Interviewer: The target is a sigma factor from Eubacteriales: MGYSQSALVEGIKNKDVLAYEYMINKYTKTIYCLAYNILCQSLNREDIEECVSDVFLDAWVKINDFDQEKGNFRTWLLILTKCKALIYKRKKVLQMLLLSKD

The starting nanobody, numbered sequentially like the target, is: QVQLVESGGGLVQPGGSLRLSCAASRSISRFFSMGWYRQAPGKERESVASHLTSRITLYADSVKGRFTISRDNAKNTVYLQMNSLKPEDTAVYYCTTYDIEEFYWSWGQGTQVTVSS

Predicted starting complex, target first:
């Protein structure tokens, strides 16, 4: 079943499982590719998958921060992806640094 | 393609219990969705219970407090424990998962649950 952007955003605001599943189906490949491009030299596949999952969790939790009048949902997800991937990259560097001091 | 096989359905009296199992043909990312849908004759398929992420579980209002979804990642299996069953729970129950390796939702063939007095 297809969603318009407004229907998808409203479904996520209402915590509708079908809206979540549509978002996953439509955007995971795009988000995974972006996260992979940022993280592939730093993190393994499982960590990249966790990062992608956290992007969707962020979208689910923070949907009320999205302003349809000022942007589109795909772009907003890509912004969340870039932010989350950078957090994962920095966290891995810190973990490696802390382990090397032991 | 990941293959999903449901089992554990059957005929049960009202008030009874069943435990459905869904075995995946390979390891499924623990960070991605697995869940259960059901479809009664002449009705639309509806979500019953979902692990949306490792951190969010949602239930249909009609099953809250009666059904419990759980997941055993070591066995690549998701379960649906169904207690206090009612005739309106009669349906074919389908297992689903998001396959991040192939980027699509996979569905099982379904298992029949019949609750009759």

Designer: Every structure and effect here is predicted, and none comes from a binding measurement.

Interviewer: How does the nanobody mutant Arg30→Asn/Phe32→Leu/Thr53→Ala fare?

Designer: It outperforms the start in silico and becomes the reference. In CDR1, Asn30 trades a salt bridge with target Glu46 for a hydrogen bond to that residue's backbone. Leu32 keeps phenylalanine's contacts with target Val52, Ser53 and Phe56 and adds Ile24, Thr28 and a backbone hydrogen bond to Tyr20. In CDR2, Ala53 makes backbone hydrogen bonds to target Tyr20 and Ser53, which threonine only grazed, and meets Leu57. Smaller side chains may let the loops settle closer, though no single substitution can take the credit.

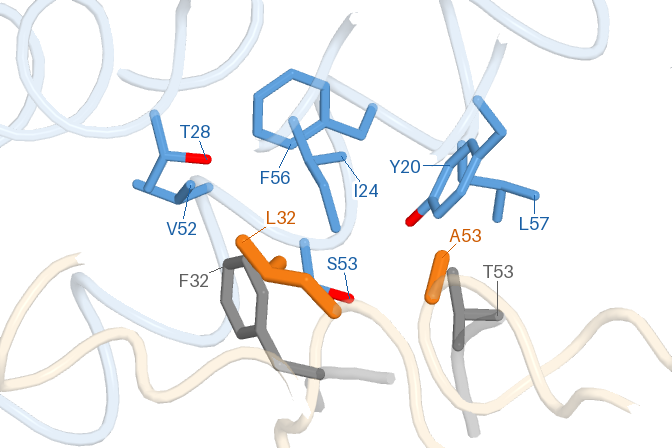
Phe32→Leu/Thr53→Ala near target Tyr20, Ser53 and Phe56, with old side chains gray, new ones orange and target residues blue. Here and below, any dashes link polar atoms that lie close in one sampled model; the text counts only contacts that most of the models share.

Interviewer: What about Ser29→Arg/Leu58→Asn?

Designer: The calculation favors it, so both substitutions join the reference. Arg29 in CDR1 just brushes target Glu46, where serine had no lasting contact. Asn58 in CDR2 gives up leucine's packing against target Val17 and Trp60. Those changes hardly explain a gain, but CDR3 may contribute: its Tyr98 now reaches target Asn25, and its Ile100 target Tyr32.

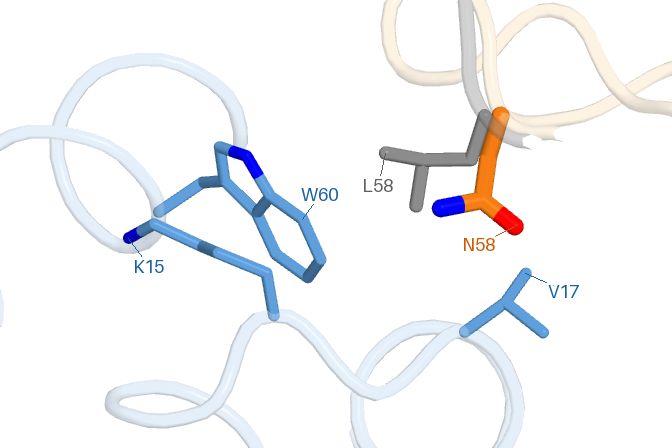
Leu58→Asn beside target Lys15, Val17 and Trp60.

Interviewer: And Leu32→Tyr/Phe103→Leu?

Designer: That scores far below the reference. Tyr32 retains leucine's contacts, but the nanobody's Ala53 loses its backbone hydrogen bonds, perhaps because the larger ring holds CDR2 away. In CDR3, Phe103 lay against target Thr28, Lys29 and Tyr32, whereas leucine reaches only Lys29.

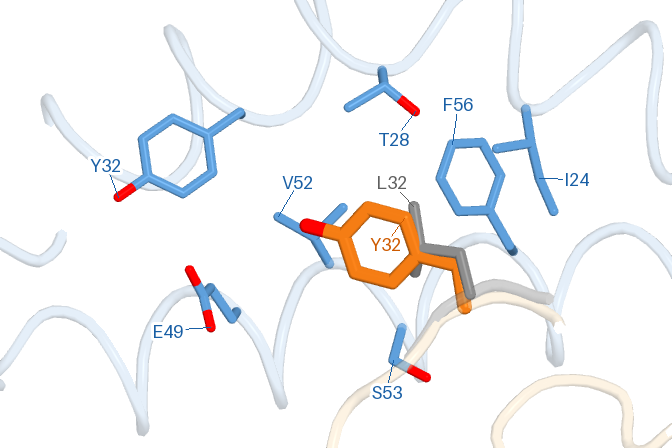
Leu32→Tyr among target Ile24, Thr28, Val52 and Phe56.

Interviewer: What happens with Phe31→Ala/Ser54→Gly/Tyr104→Gly?

Designer: This mutant is expected to be a stronger binder and takes over as the reference. Position 31 in CDR1 and position 54 in CDR2 only skim target Ser53, before and after, and position 104 in CDR3 has no stable contact either way. The contacts leave the gain unexplained. Trimming idle side chains might help the loops adopt a suitable shape.

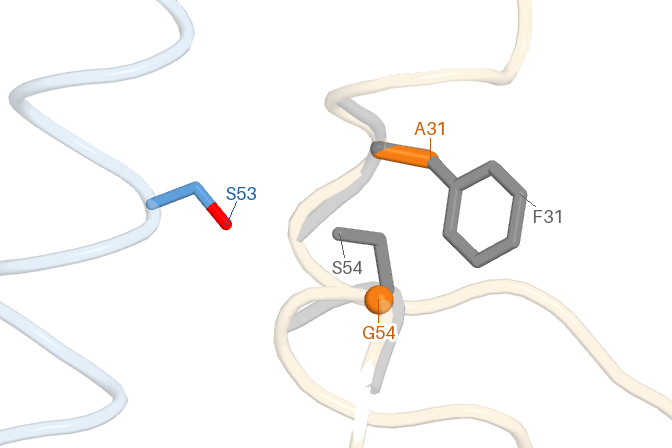
Phe31→Ala/Ser54→Gly near target Ser53.

Interviewer: How does Tyr98→Val/Phe103→Asp in CDR3 compare?

Designer: It underperforms badly in silico. Tyr98 spanned target Ile24, Asn25 and Thr28, while valine reaches only Ile24. Asp103 forms a salt bridge with target Lys29 but abandons the ring's packing. An exposed charge pair probably cannot repay the loss of so much covered surface.

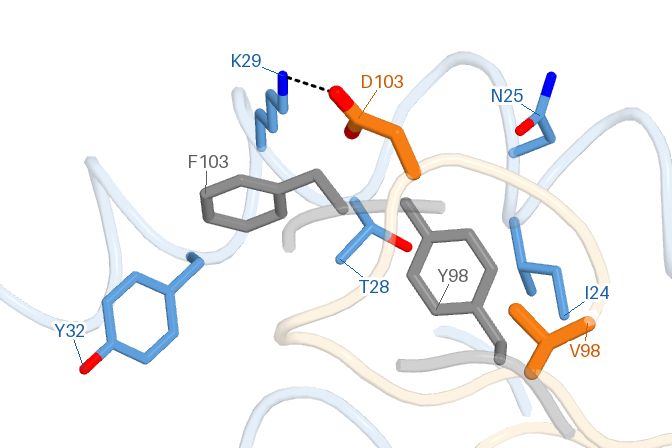
Tyr98→Val/Phe103→Asp facing target Ile24, Asn25, Thr28, Lys29 and Tyr32.

Interviewer: And Leu52→Phe/Phe103→Leu?

Designer: The calculation disfavors it. In CDR2, Phe52 meets target Val17, Tyr20 and Trp60 just as leucine did, so the extra bulk finds no new partner, and neighboring Ala53 loses its backbone hydrogen bonds. Leu103 misses target Tyr32. Either change could account for the decline.

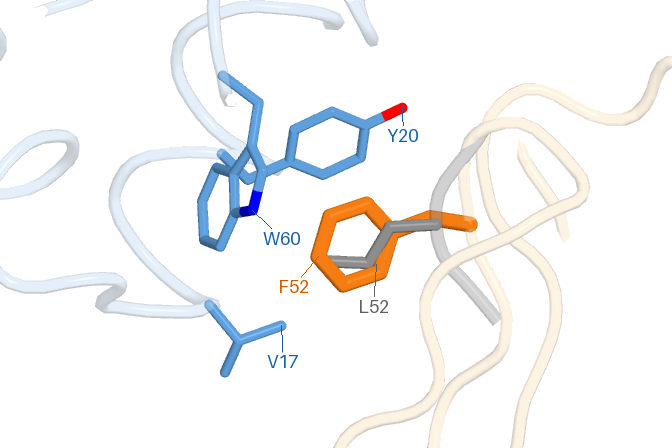
Leu52→Phe against target Val17, Tyr20 and Trp60.

Interviewer: What does Tyr98→Arg/Ile100→Val do?

Designer: A much weaker binder is expected. Arg98 keeps target Ile24 and hydrogen-bonds to Asn25. Val100 holds on to target Tyr32 and Glu49 and adds Val52. Both lose target Thr28, however, which suggests that CDR3 covers this helix less snugly. The salt bridge from the nanobody's Arg26 to target Glu49 also disappears.

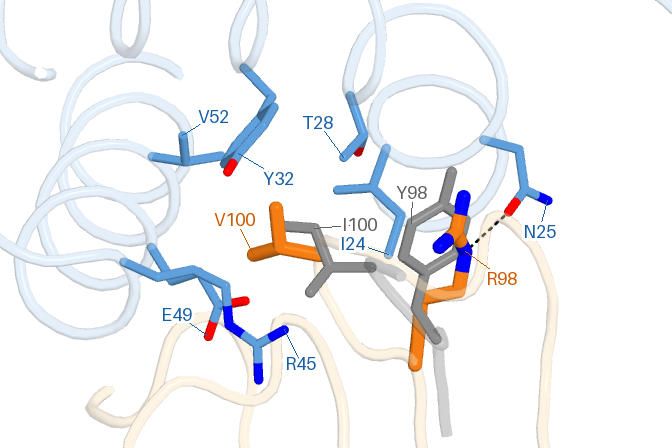
Tyr98→Arg/Ile100→Val around target Asn25, Thr28, Tyr32 and Val52.

Interviewer: Suppose those come with a glycine, as Tyr98→Arg/Ile100→Val/Phe103→Gly?

Designer: It scores below the reference, though by less than the pair alone. Arg98 and Val100 behave as before, and Gly103 has no lasting contact with the target. The contacts do not explain why removing the ring softens the loss, so the value of Phe103 may depend on the rest of its loop.

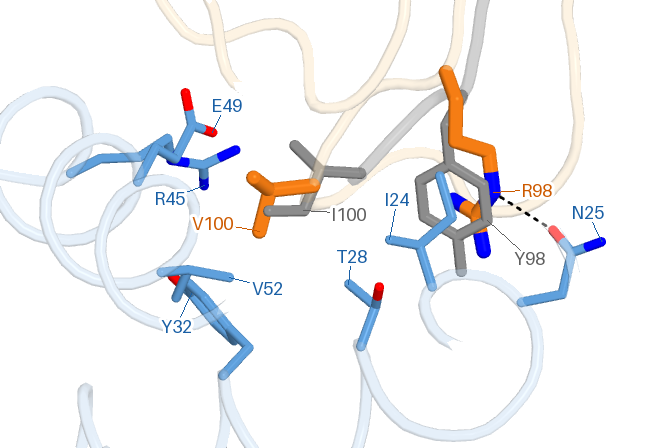
Tyr98→Arg/Ile100→Val near target Ile24, Thr28 and Glu49.

Interviewer: How about the polar pair Leu32→Ser/Phe103→Gln?

Designer: It is strongly disfavored by the calculation. Ser32 hydrogen-bonds to target Ser53 but leaves Thr28, Val52 and Phe56, and Gln103 keeps only target Lys29. The new hydrogen bonds are likely poor compensation for uncovering a largely nonpolar patch that leucine suits.

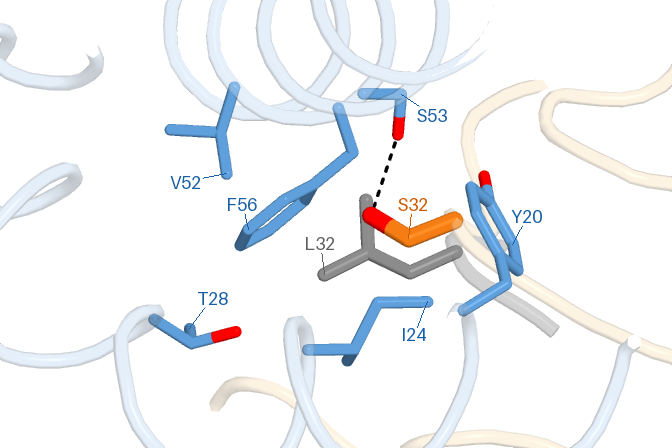
Leu32→Ser among target Tyr20, Val52, Ser53 and Phe56.

Interviewer: And Ala53→Leu/Trp105→Asn?

Designer: This one underperforms in silico. Leu53 gains packing with target Ile24 and Phe56 but forfeits alanine's backbone hydrogen bonds, as though the larger side chain props the loop away. In CDR3, Trp105 rested on target Glu21 and Ile24 and hydrogen-bonded to Asn25, which asparagine merely grazes. The framework's Tyr37 also loses target Glu21.

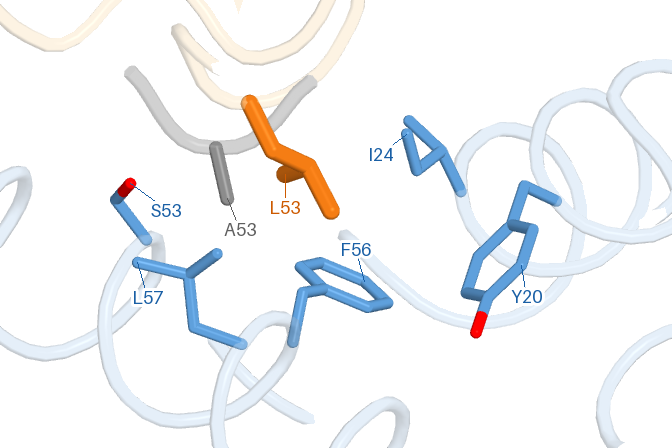
Ala53→Leu beside target Tyr20, Ile24, Ser53, Phe56 and Leu57.

Interviewer: Where does Leu52→Trp/Glu101→Lys/Trp105→His land?

Designer: It scores far below the reference. Trp52 reaches the same target residues as leucine. In CDR3, where glutamate made little contact, Lys101 forms salt bridges with target Glu46 and Glu49 but sits near the like-charged Arg45. His105 hydrogen-bonds to target Glu21 without tryptophan's packing. The nanobody's Arg26 and Tyr37 lose their partners, so the new polar contacts may just displace existing ones.

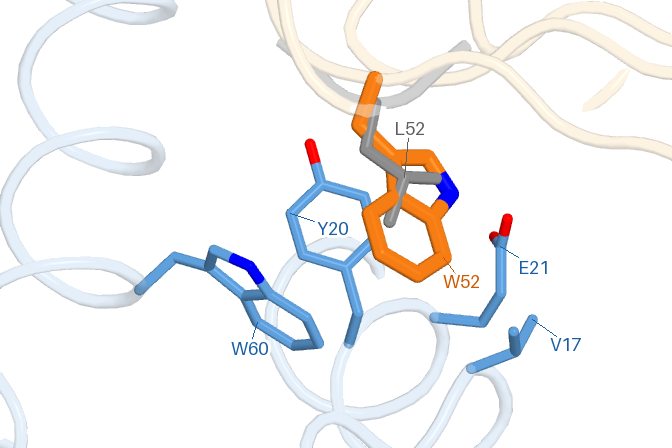
Leu52→Trp near target Val17, Tyr20, Glu21 and Trp60.

Interviewer: What of Leu52→Thr/Ile100→Thr/Phe103→Ile?

Designer: The mutant is expected to bind much more weakly. Thr52 keeps target Tyr20 but falls short of Val17 and Trp60. Thr100 hydrogen-bonds to target Glu49 while losing Thr28, and Ile103 misses target Tyr32. Nonpolar coverage shrinks in both CDR2 and CDR3, a plausible cause.

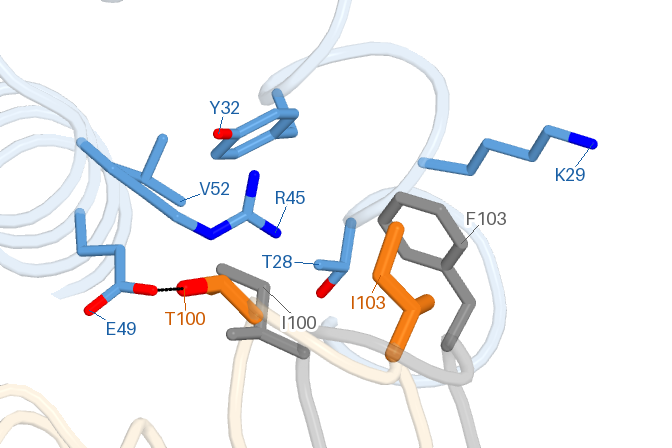
Ile100→Thr/Phe103→Ile facing target Thr28, Lys29, Tyr32 and Glu49.

Interviewer: And Asn30→Ser/Leu52→Arg?

Designer: It is disfavored by the calculation. Ser30 still touches target Glu49 and Glu50 but lacks asparagine's hydrogen bond to the Glu46 backbone. Arg52 gains a salt bridge with target Glu21 and loses Trp60. A charged side chain seems a poorer match than leucine for that hydrophobic spot.

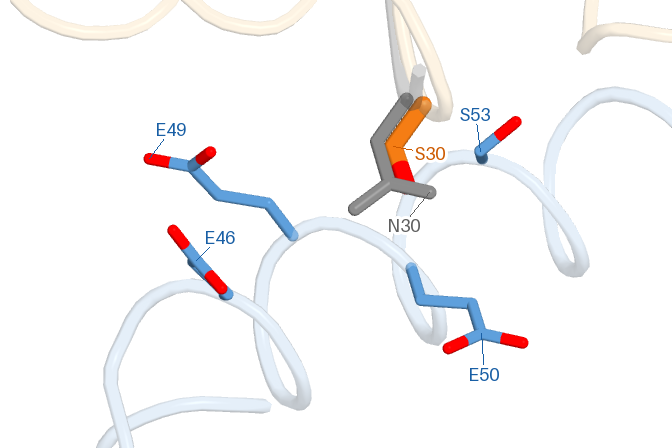
Asn30→Ser near target Glu46, Glu49 and Glu50.

Interviewer: How does Phe103→Asp/Trp105→Asn do?

Designer: The reference outperforms it in silico. Asp103 only skims target Thr28 and Lys29, this time without a salt bridge. Asn105 hydrogen-bonds to target Glu21 and Asn25 but no longer covers Ile24. These small polar groups probably cannot replace the broad faces of the aromatic rings.

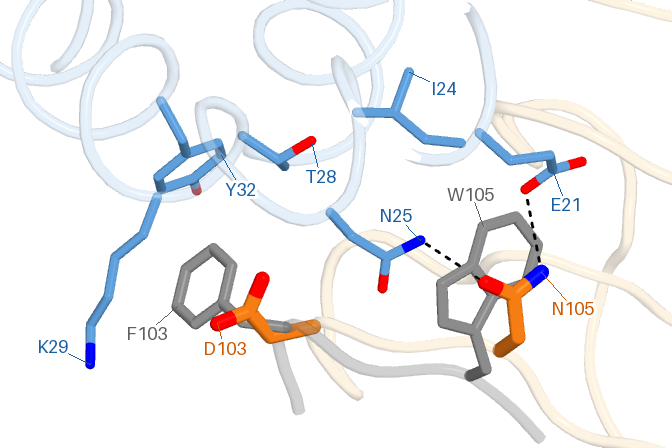
Phe103→Asp/Trp105→Asn along target Glu21, Ile24, Asn25, Lys29 and Tyr32.

Interviewer: What about Ser33→His/Asn58→Leu?

Designer: It scores about level with the reference, which stays in place. In CDR1, His33 leans on target Tyr20 and hydrogen-bonds to Glu21, both of which serine scarcely reached. Leu58 regains target Trp60. Yet the nanobody's Leu52 loses target Val17, and its Ala53 loses the backbone hydrogen bond to target Ser53, so gains and losses may cancel.

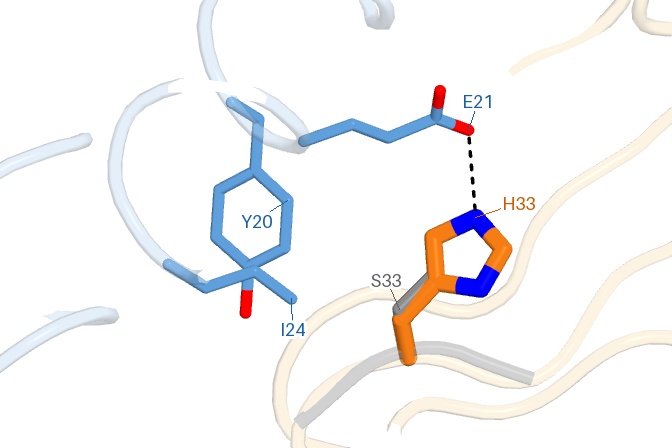
Ser33→His beside target Tyr20, Glu21 and Ile24.

Interviewer: And Ile56→Tyr/Ile100→Leu?

Designer: A weaker binder is expected. In CDR2, Tyr56 keeps target Trp60 but loses Leu57. Leu100 retains only target Glu49, dropping Thr28 and Tyr32. Leucine and isoleucine are the same size, so the position of the branch seems to matter to the fit there.

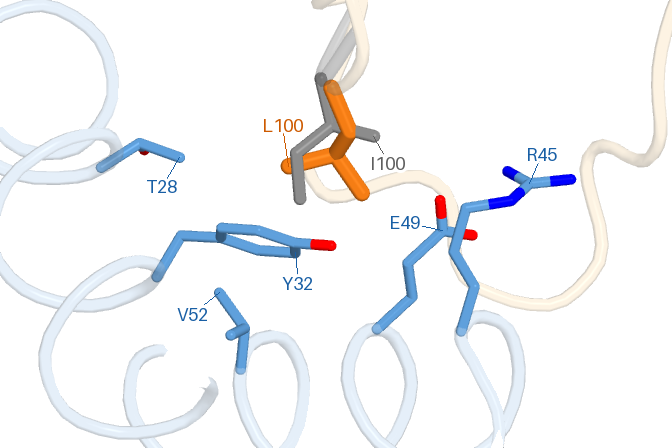
Ile100→Leu near target Thr28, Tyr32 and Glu49.

Interviewer: How does Asn30→Arg/Tyr98→Trp/Phe103→Trp fare?

Designer: It scores below the reference. Arg30 preserves asparagine's contacts and adds packing against target Glu46, and both tryptophans meet the same target residues as the rings they replace. Elsewhere, Arg26 loses target Glu49, Ala53 loses target Leu57, and Ile100 loses target Thr28. The added bulk may disturb the surrounding fit.

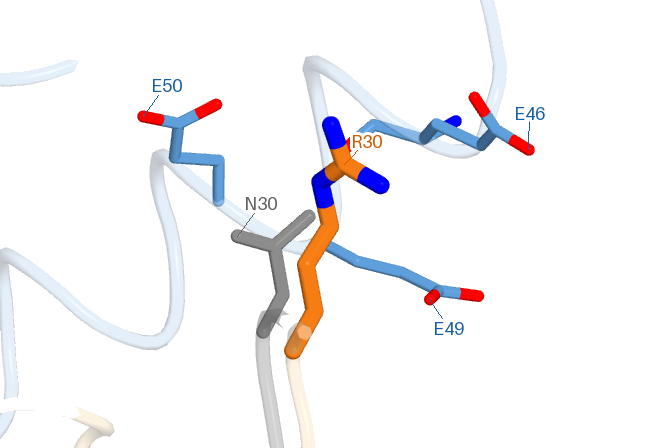
Asn30→Arg facing target Glu46, Glu49 and Glu50.

Interviewer: Which design comes out best overall?

Designer: The one carrying Ser29→Arg/Arg30→Asn/Phe31→Ala/Phe32→Leu/Thr53→Ala/Ser54→Gly/Leu58→Asn/Tyr104→Gly. It far outperforms the start in silico, and its interface is predicted with confidence. Its sequence is: QVQLVESGGGLVQPGGSLRLSCAASRSIRNALSMGWYRQAPGKERESVASHLAGRITNYADSVKGRFTISRDNAKNTVYLQMNSLKPEDTAVYYCTTYDIEEFGWSWGQGTQVTVSS

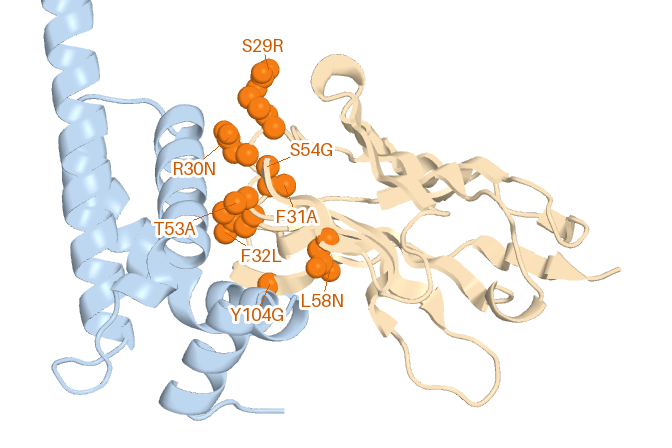
The final complex, with the target pale blue, the nanobody pale orange and side chains that differ from the start as orange spheres.

Interviewer: So what does this target want from a binder?

Designer: The predictions favor closely fitted, mostly nonpolar side chains across its helices, though the substitutions come in groups and individual roles are inferred. They favor leucine at nanobody position 32 against target Val52 and Phe56, and at 52 against target Val17, Tyr20 and Trp60. A small residue at 53 appears to let the backbone bond to target Tyr20 and Ser53, while Ile56 covers target Leu57 and Trp60. In CDR3, they favor Tyr98, Ile100, Phe103 and Trp105 along the target helix from Glu21 to Tyr32.

Polar residues suit the edges, with Arg26 pairing with target Glu49, Asn30 bonding to the backbone of target Glu46, and Tyr37 bonding to target Glu21. Positions 31, 54 and 104 can be small. The predictions argue against enlarging side chains that already fit, against losing the backbone hydrogen bonds of Ala53, and against trading nonpolar packing for a new salt bridge or hydrogen bond.